A binder for this site on a Eubacteriales acylphosphatase faced a mixed chemical problem: exposed hydrophobic side chains lay among arginines and a glycine-rich loop, so covering the greasy surface also meant accommodating charges and bare backbone. The structures here were modeled, and every effect on binding is a prediction, not a measurement.

Target sequence: MNRYFIKVYGRVQGVGFRFNTEYLADHFSLTGWVKNCDDGTVEIEAQGQEDDIEAFKIKIQQGNRFIKVKDVYLKKIDVLYEEKSFRIIY

Starting nanobody: EVQLVESGGGLVQPGRSLTLSCAASGFTVSDSFMGWYRQAPGKQRELVAAIFDEVLHYADSVKGRFTISRDNAKNSIYLQMNSLRPEDTALYYCARFSEGNDDEVDVWGQGTQVTVSS

The predicted pose of the binder on its target:
Amino acid sequence: MNRYFIKVYGRVQGVGFRFNTEYLADHFSLTGWVKNCDDGTVEIEAQGQEDDIEAFKIKIQQGNRFIKVKDVYLKKIDVLYEEKSFRIIY
Amino acid sequence: EVQLVESGGGLVQPGRSLTLSCAASGFTVSDSFMGWYRQAPGKQRELVAAIFDEVLHYADSVKGRFTISRDNAKNSIYLQMNSLRPEDTALYYCARFSEGNDDEVDVWGQGTQVTVSS
Repeated sequence: MNRYFIKVYGRVQGVGFRFNTEYLADHFSLTGWVKNCDDGTVEIEAQGQEDDIEAFKIKIQQGNRFIKVKDVYLKKIDVLYEEKSFRIIY
Repeated sequence: EVQLVESGGGLVQPGRSLTLSCAASGFTVSDSFMGWYRQAPGKQRELVAAIFDEVLHYADSVKGRFTISRDNAKNSIYLQMNSLRPEDTALYYCARFSEGNDDEVDVWGQGTQVTVSS
């Protein structure tokens, strides 16, 4: 069980990225959150098994016809106990 | 002219099902970020479900009970509502999100009333 802070750069706001992130997090059984930031980036905290987080990181960078990820920053952070869902923070 | 027309609302008993339909004109639903919102009396309008490309989103209160879908041939989206509860009572709106802003709706339907009562 590990937790990561992930900051995502690119064409990632206003293009459904937060919904795609939530979908992928649920698919990989991750808990955490995703939000748009004032600087045009998206921030994520994701918690789960290390292999699932690695797959999640790869999938969110693939994007789609609307989402274009240019770079990510990733930092390991302390786990949160009793977190049960992945949610979009507005 | 861009329009969204909802249908399928009604009065149903708790535990029953309804399917809402939204027919779009003036644009192609498969190229748009579409959703269903609802507004209960005295409450703010809230997002219930959304569909964009292959991605689906649901509010926590409806996960596992509601299903959003799209029929490109009919240029329509649908909301299948199962296991309805009294707290699902609301005016349900079809919506198109603004291009380039997935927090903002630029087209609303007129709404269809769903009332869940014993």

Numbering runs sequentially along each chain, not by an antibody scheme. Initially, the binder's CDR1 loop met target R65 through S30 and D31, while binder F33, L47, V55 and H57 gathered around target F19. In CDR3, D102 and D103 formed salt bridges with target R18. This design was the first baseline, replaced only when a variant outranked it.

With F33I+F52W+H57D, the binder was expected to bind less tightly. Binder F33 and H57 had rested on target F19, and binder F52 on target V15 and F66. The variant could not be placed reliably, and no single swap could be blamed.

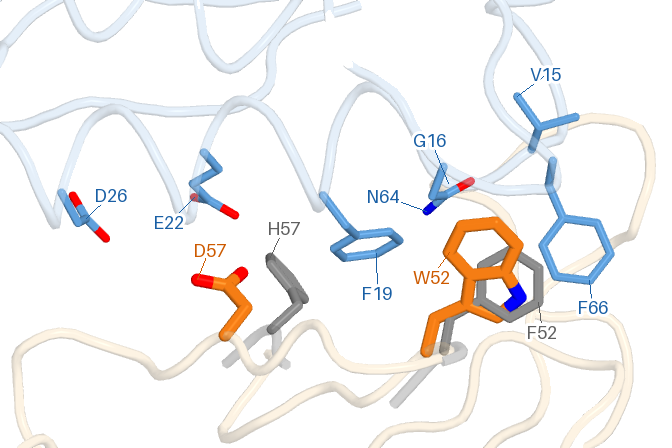
F52W and H57D near target V15, F19, E22 and F66, with old side chains gray, new ones orange and target residues blue. Dashes in these pictures mark polar contacts in a single prediction; only those that persist from model to model count as bonds in the text.

Judged against the baseline, the D102K design's predicted hold was looser. Binder D102 had paired with target R18 and hydrogen-bonded to the backbone of target G16. No dependable pose emerged, but lysine reverses the charge and cannot accept a hydrogen bond, so it probably forfeited both interactions.

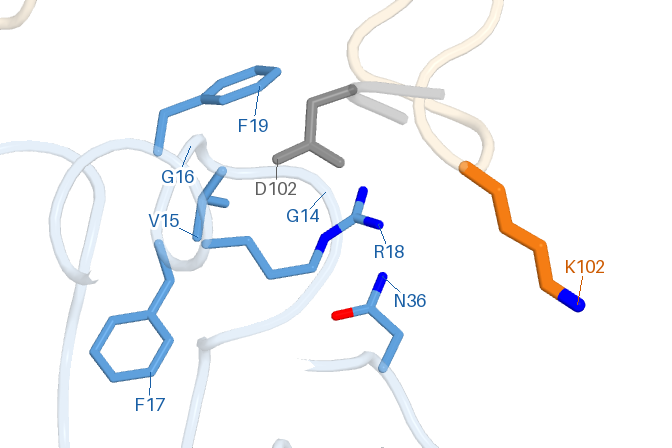
D102K, laid onto the earlier pose, near target G14, G16 and R18.

For H57Y+N101S+D102S, the computed call on binding was unfavorable. Binder N101 had only grazed target G14, whereas binder H57 had hydrogen-bonded to target E22. Losing the acid at 102 was a plausible cause, though the combined swaps and an uncertain pose left that open.

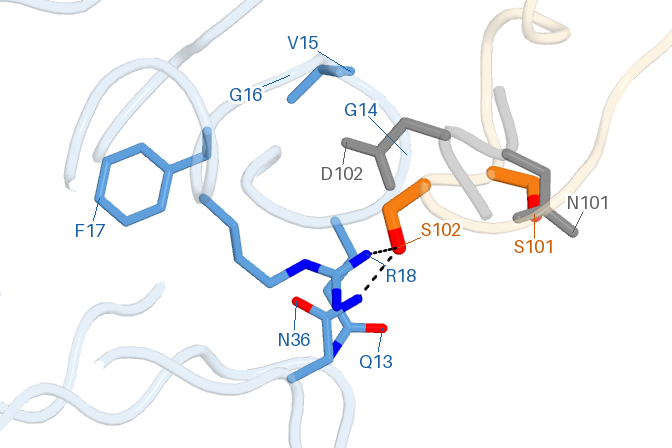
D102S and N101S near target G14, G16 and R18.

As far as binding went, V55N was predicted to be detrimental. In CDR2, V55 had lain against F19 and N20 on a target helix. Asparagine's placement was unresolved, but a polar amide is costly to strip of water and probably suited that surface poorly.

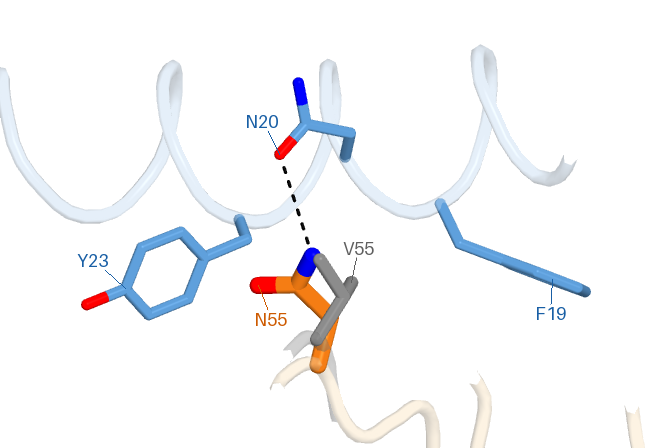
V55N beside target F19, N20 and Y23.

With F52M, the binder was expected to bind about as tightly. Methionine kept this CDR2 position's contacts with target V15 and F66, and binder A50 newly met target F19. A flexible hydrophobic chain apparently could stand in for the ring, but the baseline retained F52.

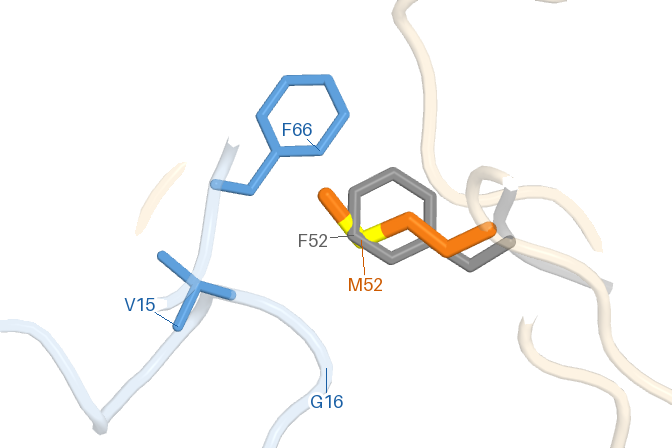
F52M beside target V15, G16 and F66.

Against the baseline, the G100Y design's modeled hold was neither firmer nor looser. Glycine and tyrosine alike merely brushed target G14, suggesting that a ring at this CDR3 position found little to grip. Glycine stayed.

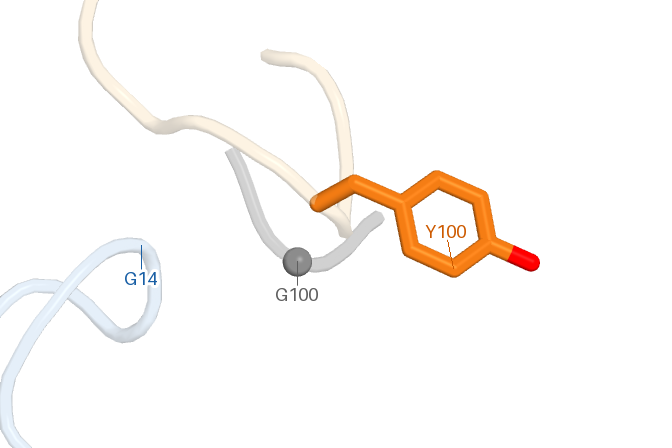
G100Y near target G14.

The binding prediction for S30W was favorable. This CDR1 position kept its backbone hydrogen bond to target R65, and the indole now lay against that arginine, a pairing that suits an electron-rich ring. Other contacts shifted too: binder F33 moved from target F19 to V15 and F66, binder F52 from target V15 to F19, and framework L47 left target F19. The new ring contact, the rearrangement or both may have helped. W30 entered the baseline.

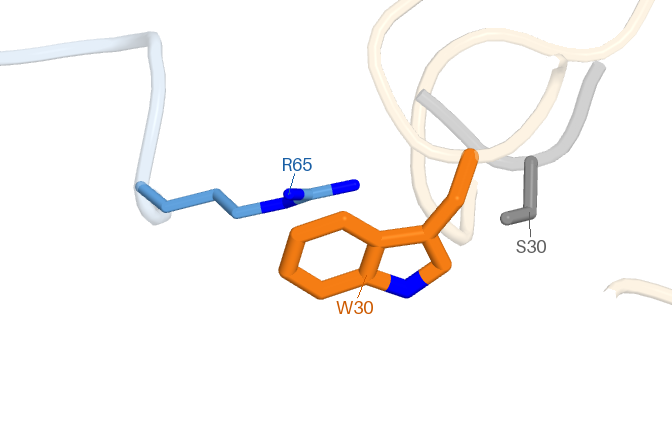
S30W beside target R65.

For modeled binding, G100R was detrimental. Arginine scarcely reached target G14, like the glycine before it, while binder D102 lost contact with target F19. Since tyrosine had been tolerated earlier, positive charge seemed a likelier culprit than bulk.

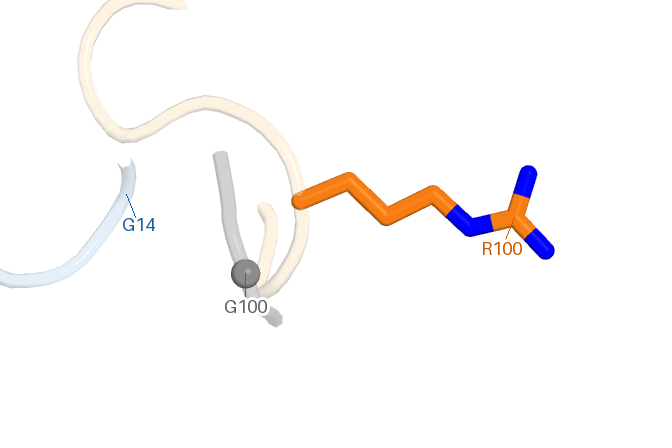
G100R near target G14.

With F33W+D102Q+D103R, the binder was expected to bind far less tightly. The swaps enlarged a ring that had sat on target V15 and F66 and removed both acids paired with target R18. Lost charge pairing was a reasonable suspect, but there was no trustworthy pose, and the effects could not be separated.

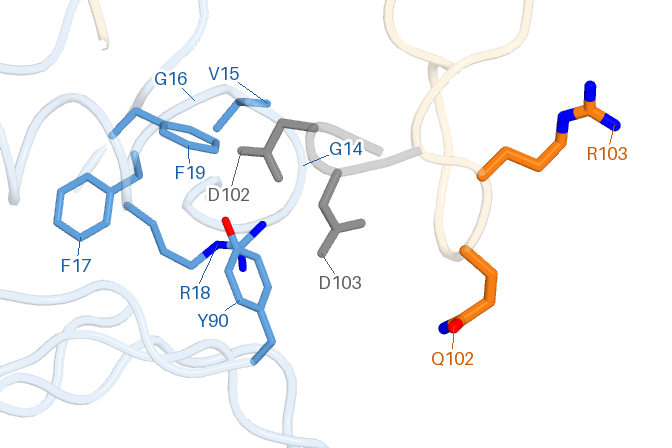
D102Q and D103R, laid onto the earlier pose, near target G16, R18 and Y90.

Judged against the baseline, the W30Y+V55L+H57V design's predicted hold was firmer. Tyrosine preserved tryptophan's contacts with target R65. Leucine, longer than valine, kept target F19 and N20 and extended to Y23. Binder V57 gave up histidine's hydrogen bond to target E22 and only skimmed F19, while binder D103 gained a hydrogen bond to target Y90. Broader coverage of the helix may have helped, although no swap was isolated. All three were carried forward.

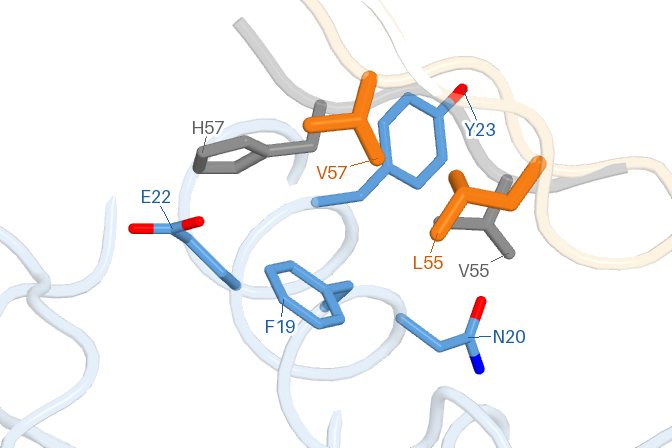
V55L and H57V beside target F19, N20, E22 and Y23.

For F33Y+D53H+D103E, the computed call was strongly unfavorable. In CDR2, D53 had hydrogen-bonded to target N64 and formed a salt bridge with R65, which a mostly neutral histidine would struggle to replace. F33Y added a hydroxyl to a ring that had faced hydrophobic target V15 and F66, and D103E lengthened an acid paired with target R18. Without a credible pose, the cause remained unsettled.

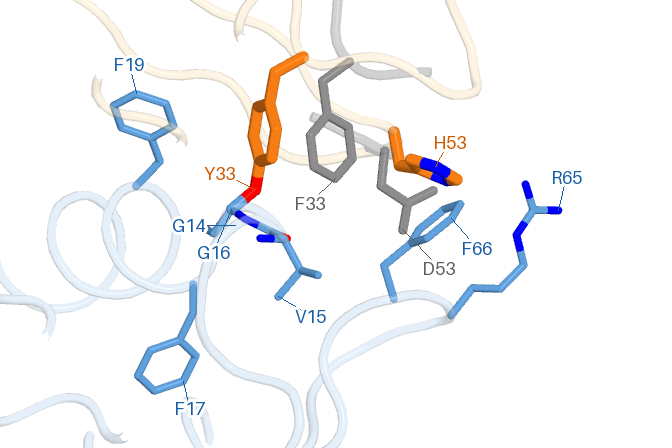
F33Y and D53H near target V15, R65 and F66.

As far as binding went, D103F was predicted to be severely detrimental. Phenylalanine settled against target R18, F19, I88 and Y90, and binder Y30 gained a hydrogen bond to target R65. However, position 103 lost its salt bridge to target R18 and its hydrogen bond to Y90. Extra nonpolar contact apparently could not repay that loss.

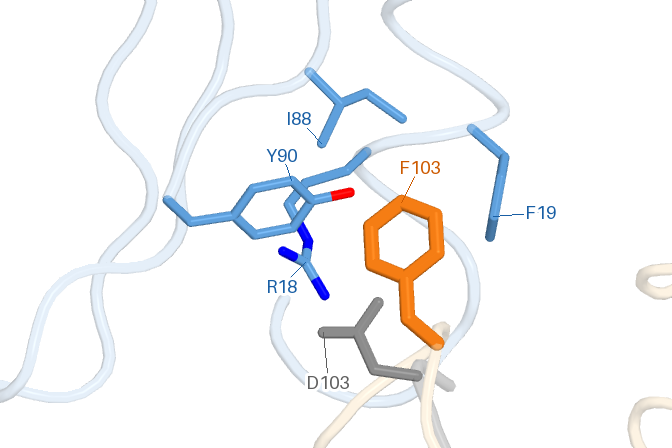
D103F among target R18, F19, I88 and Y90.

With Y30S+F52L+D102S, the binder was expected to bind much less tightly. The design shed the ring on target R65, the ring on target G16 and F19, and the acid linking target R18 with the backbone of V15 and G16. Its placement was uncertain, and any of these losses could have contributed.

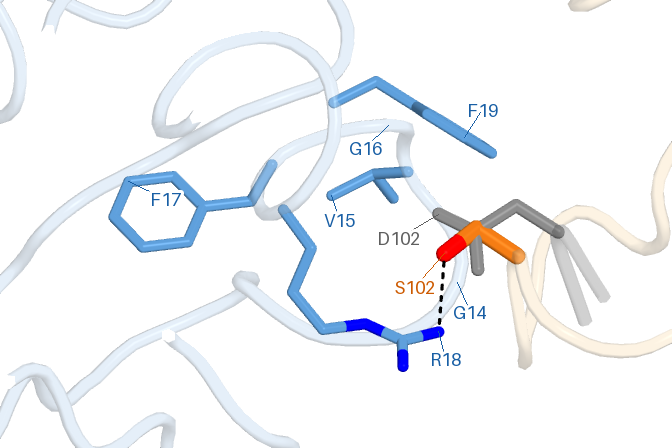
D102S near target V15, G16 and R18.

Against the baseline, the D103E design's modeled hold was firmer. Glutamate retained the salt bridge to target R18 and the hydrogen bond to Y90 while also reaching F19, and binder D102 added contact with target G16. The extra methylene probably improved the fit without sacrificing charge. E103 joined the baseline, and in hindsight the trouble with F33Y+D53H+D103E likely involved one or both of its other swaps.

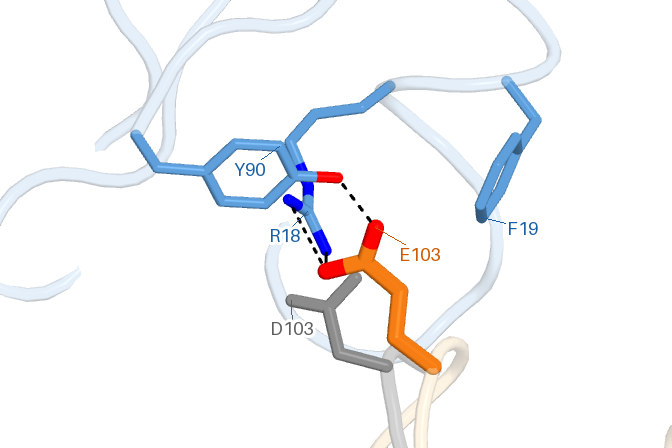
D103E beside target R18, F19 and Y90.

The binding prediction for Y30Q was unfavorable. The backbone hydrogen bond to target R65 survived, but the side chain no longer rested on that arginine. Binder D102 also lost its hydrogen bond to the target V15 backbone. Relief of a like-charge approach between framework R70 and target R65 apparently did not compensate. Together with S30W, this suggested a preference for a ring at position 30.

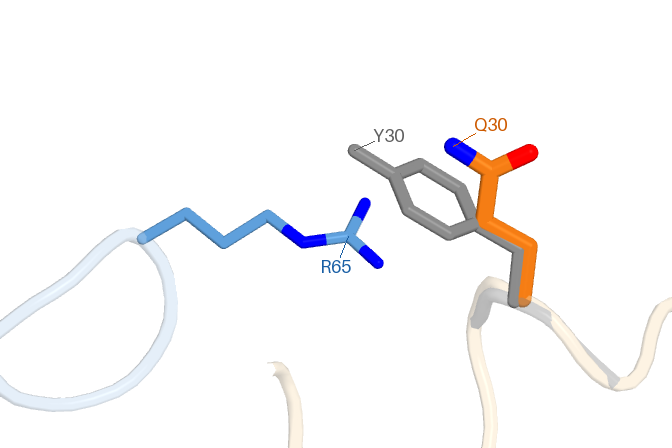
Y30Q beside target R65.

For modeled binding, E103R was severely detrimental. Arginine still touched target F19 but put a positive charge beside target R18 and lost the contacts with Y90. Binder D102 again lost its bond to the target V15 backbone. As with D103F, the missing acid was the likely cause, here compounded by repulsion.

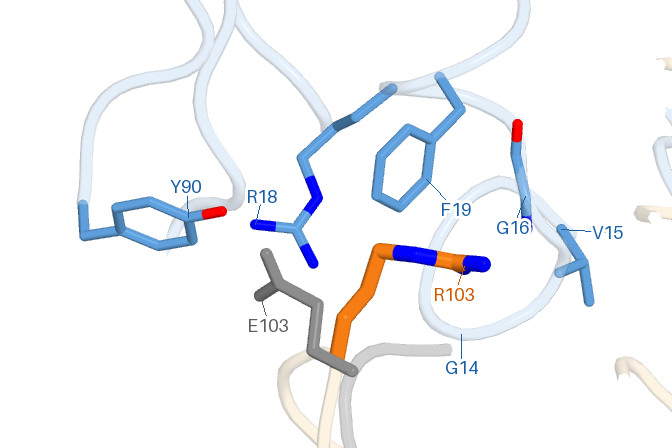
E103R near target R18, F19 and Y90.

The best design overall carried S30Y+V55L+H57V+D103E. Its predicted binding was far better than the starting nanobody's, with moderate confidence in the modeled interface.

Final sequence: EVQLVESGGGLVQPGRSLTLSCAASGFTVYDSFMGWYRQAPGKQRELVAAIFDELLVYADSVKGRFTISRDNAKNSIYLQMNSLRPEDTALYYCARFSEGNDEEVDVWGQGTQVTVSS

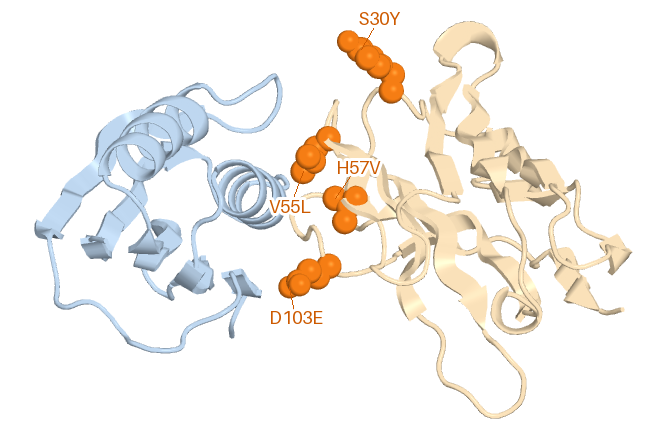
The final complex, with the target pale blue, the binder pale orange and side chains differing from the start as orange spheres.

The predictions favored a binder that met both target arginines with acids. Around target R18, that meant aspartate at binder 102, also bonding to the loop backbone, and glutamate at 103, also reaching target F19 and Y90. Around target R65, it meant an aromatic ring at binder 30 alongside D31 and D53, though neither acid was tested alone. Hydrophobic side chains covered the surface between: binder F33 on target V15 and F66, phenylalanine at 52 (methionine was tolerated early on), and leucine at 55 along the target helix. The changes to avoid, by these predictions, were polar amides at binder 30 or 55, positive charge at 100, 102 or 103, and trading the salt bridge at 103 for hydrophobic bulk.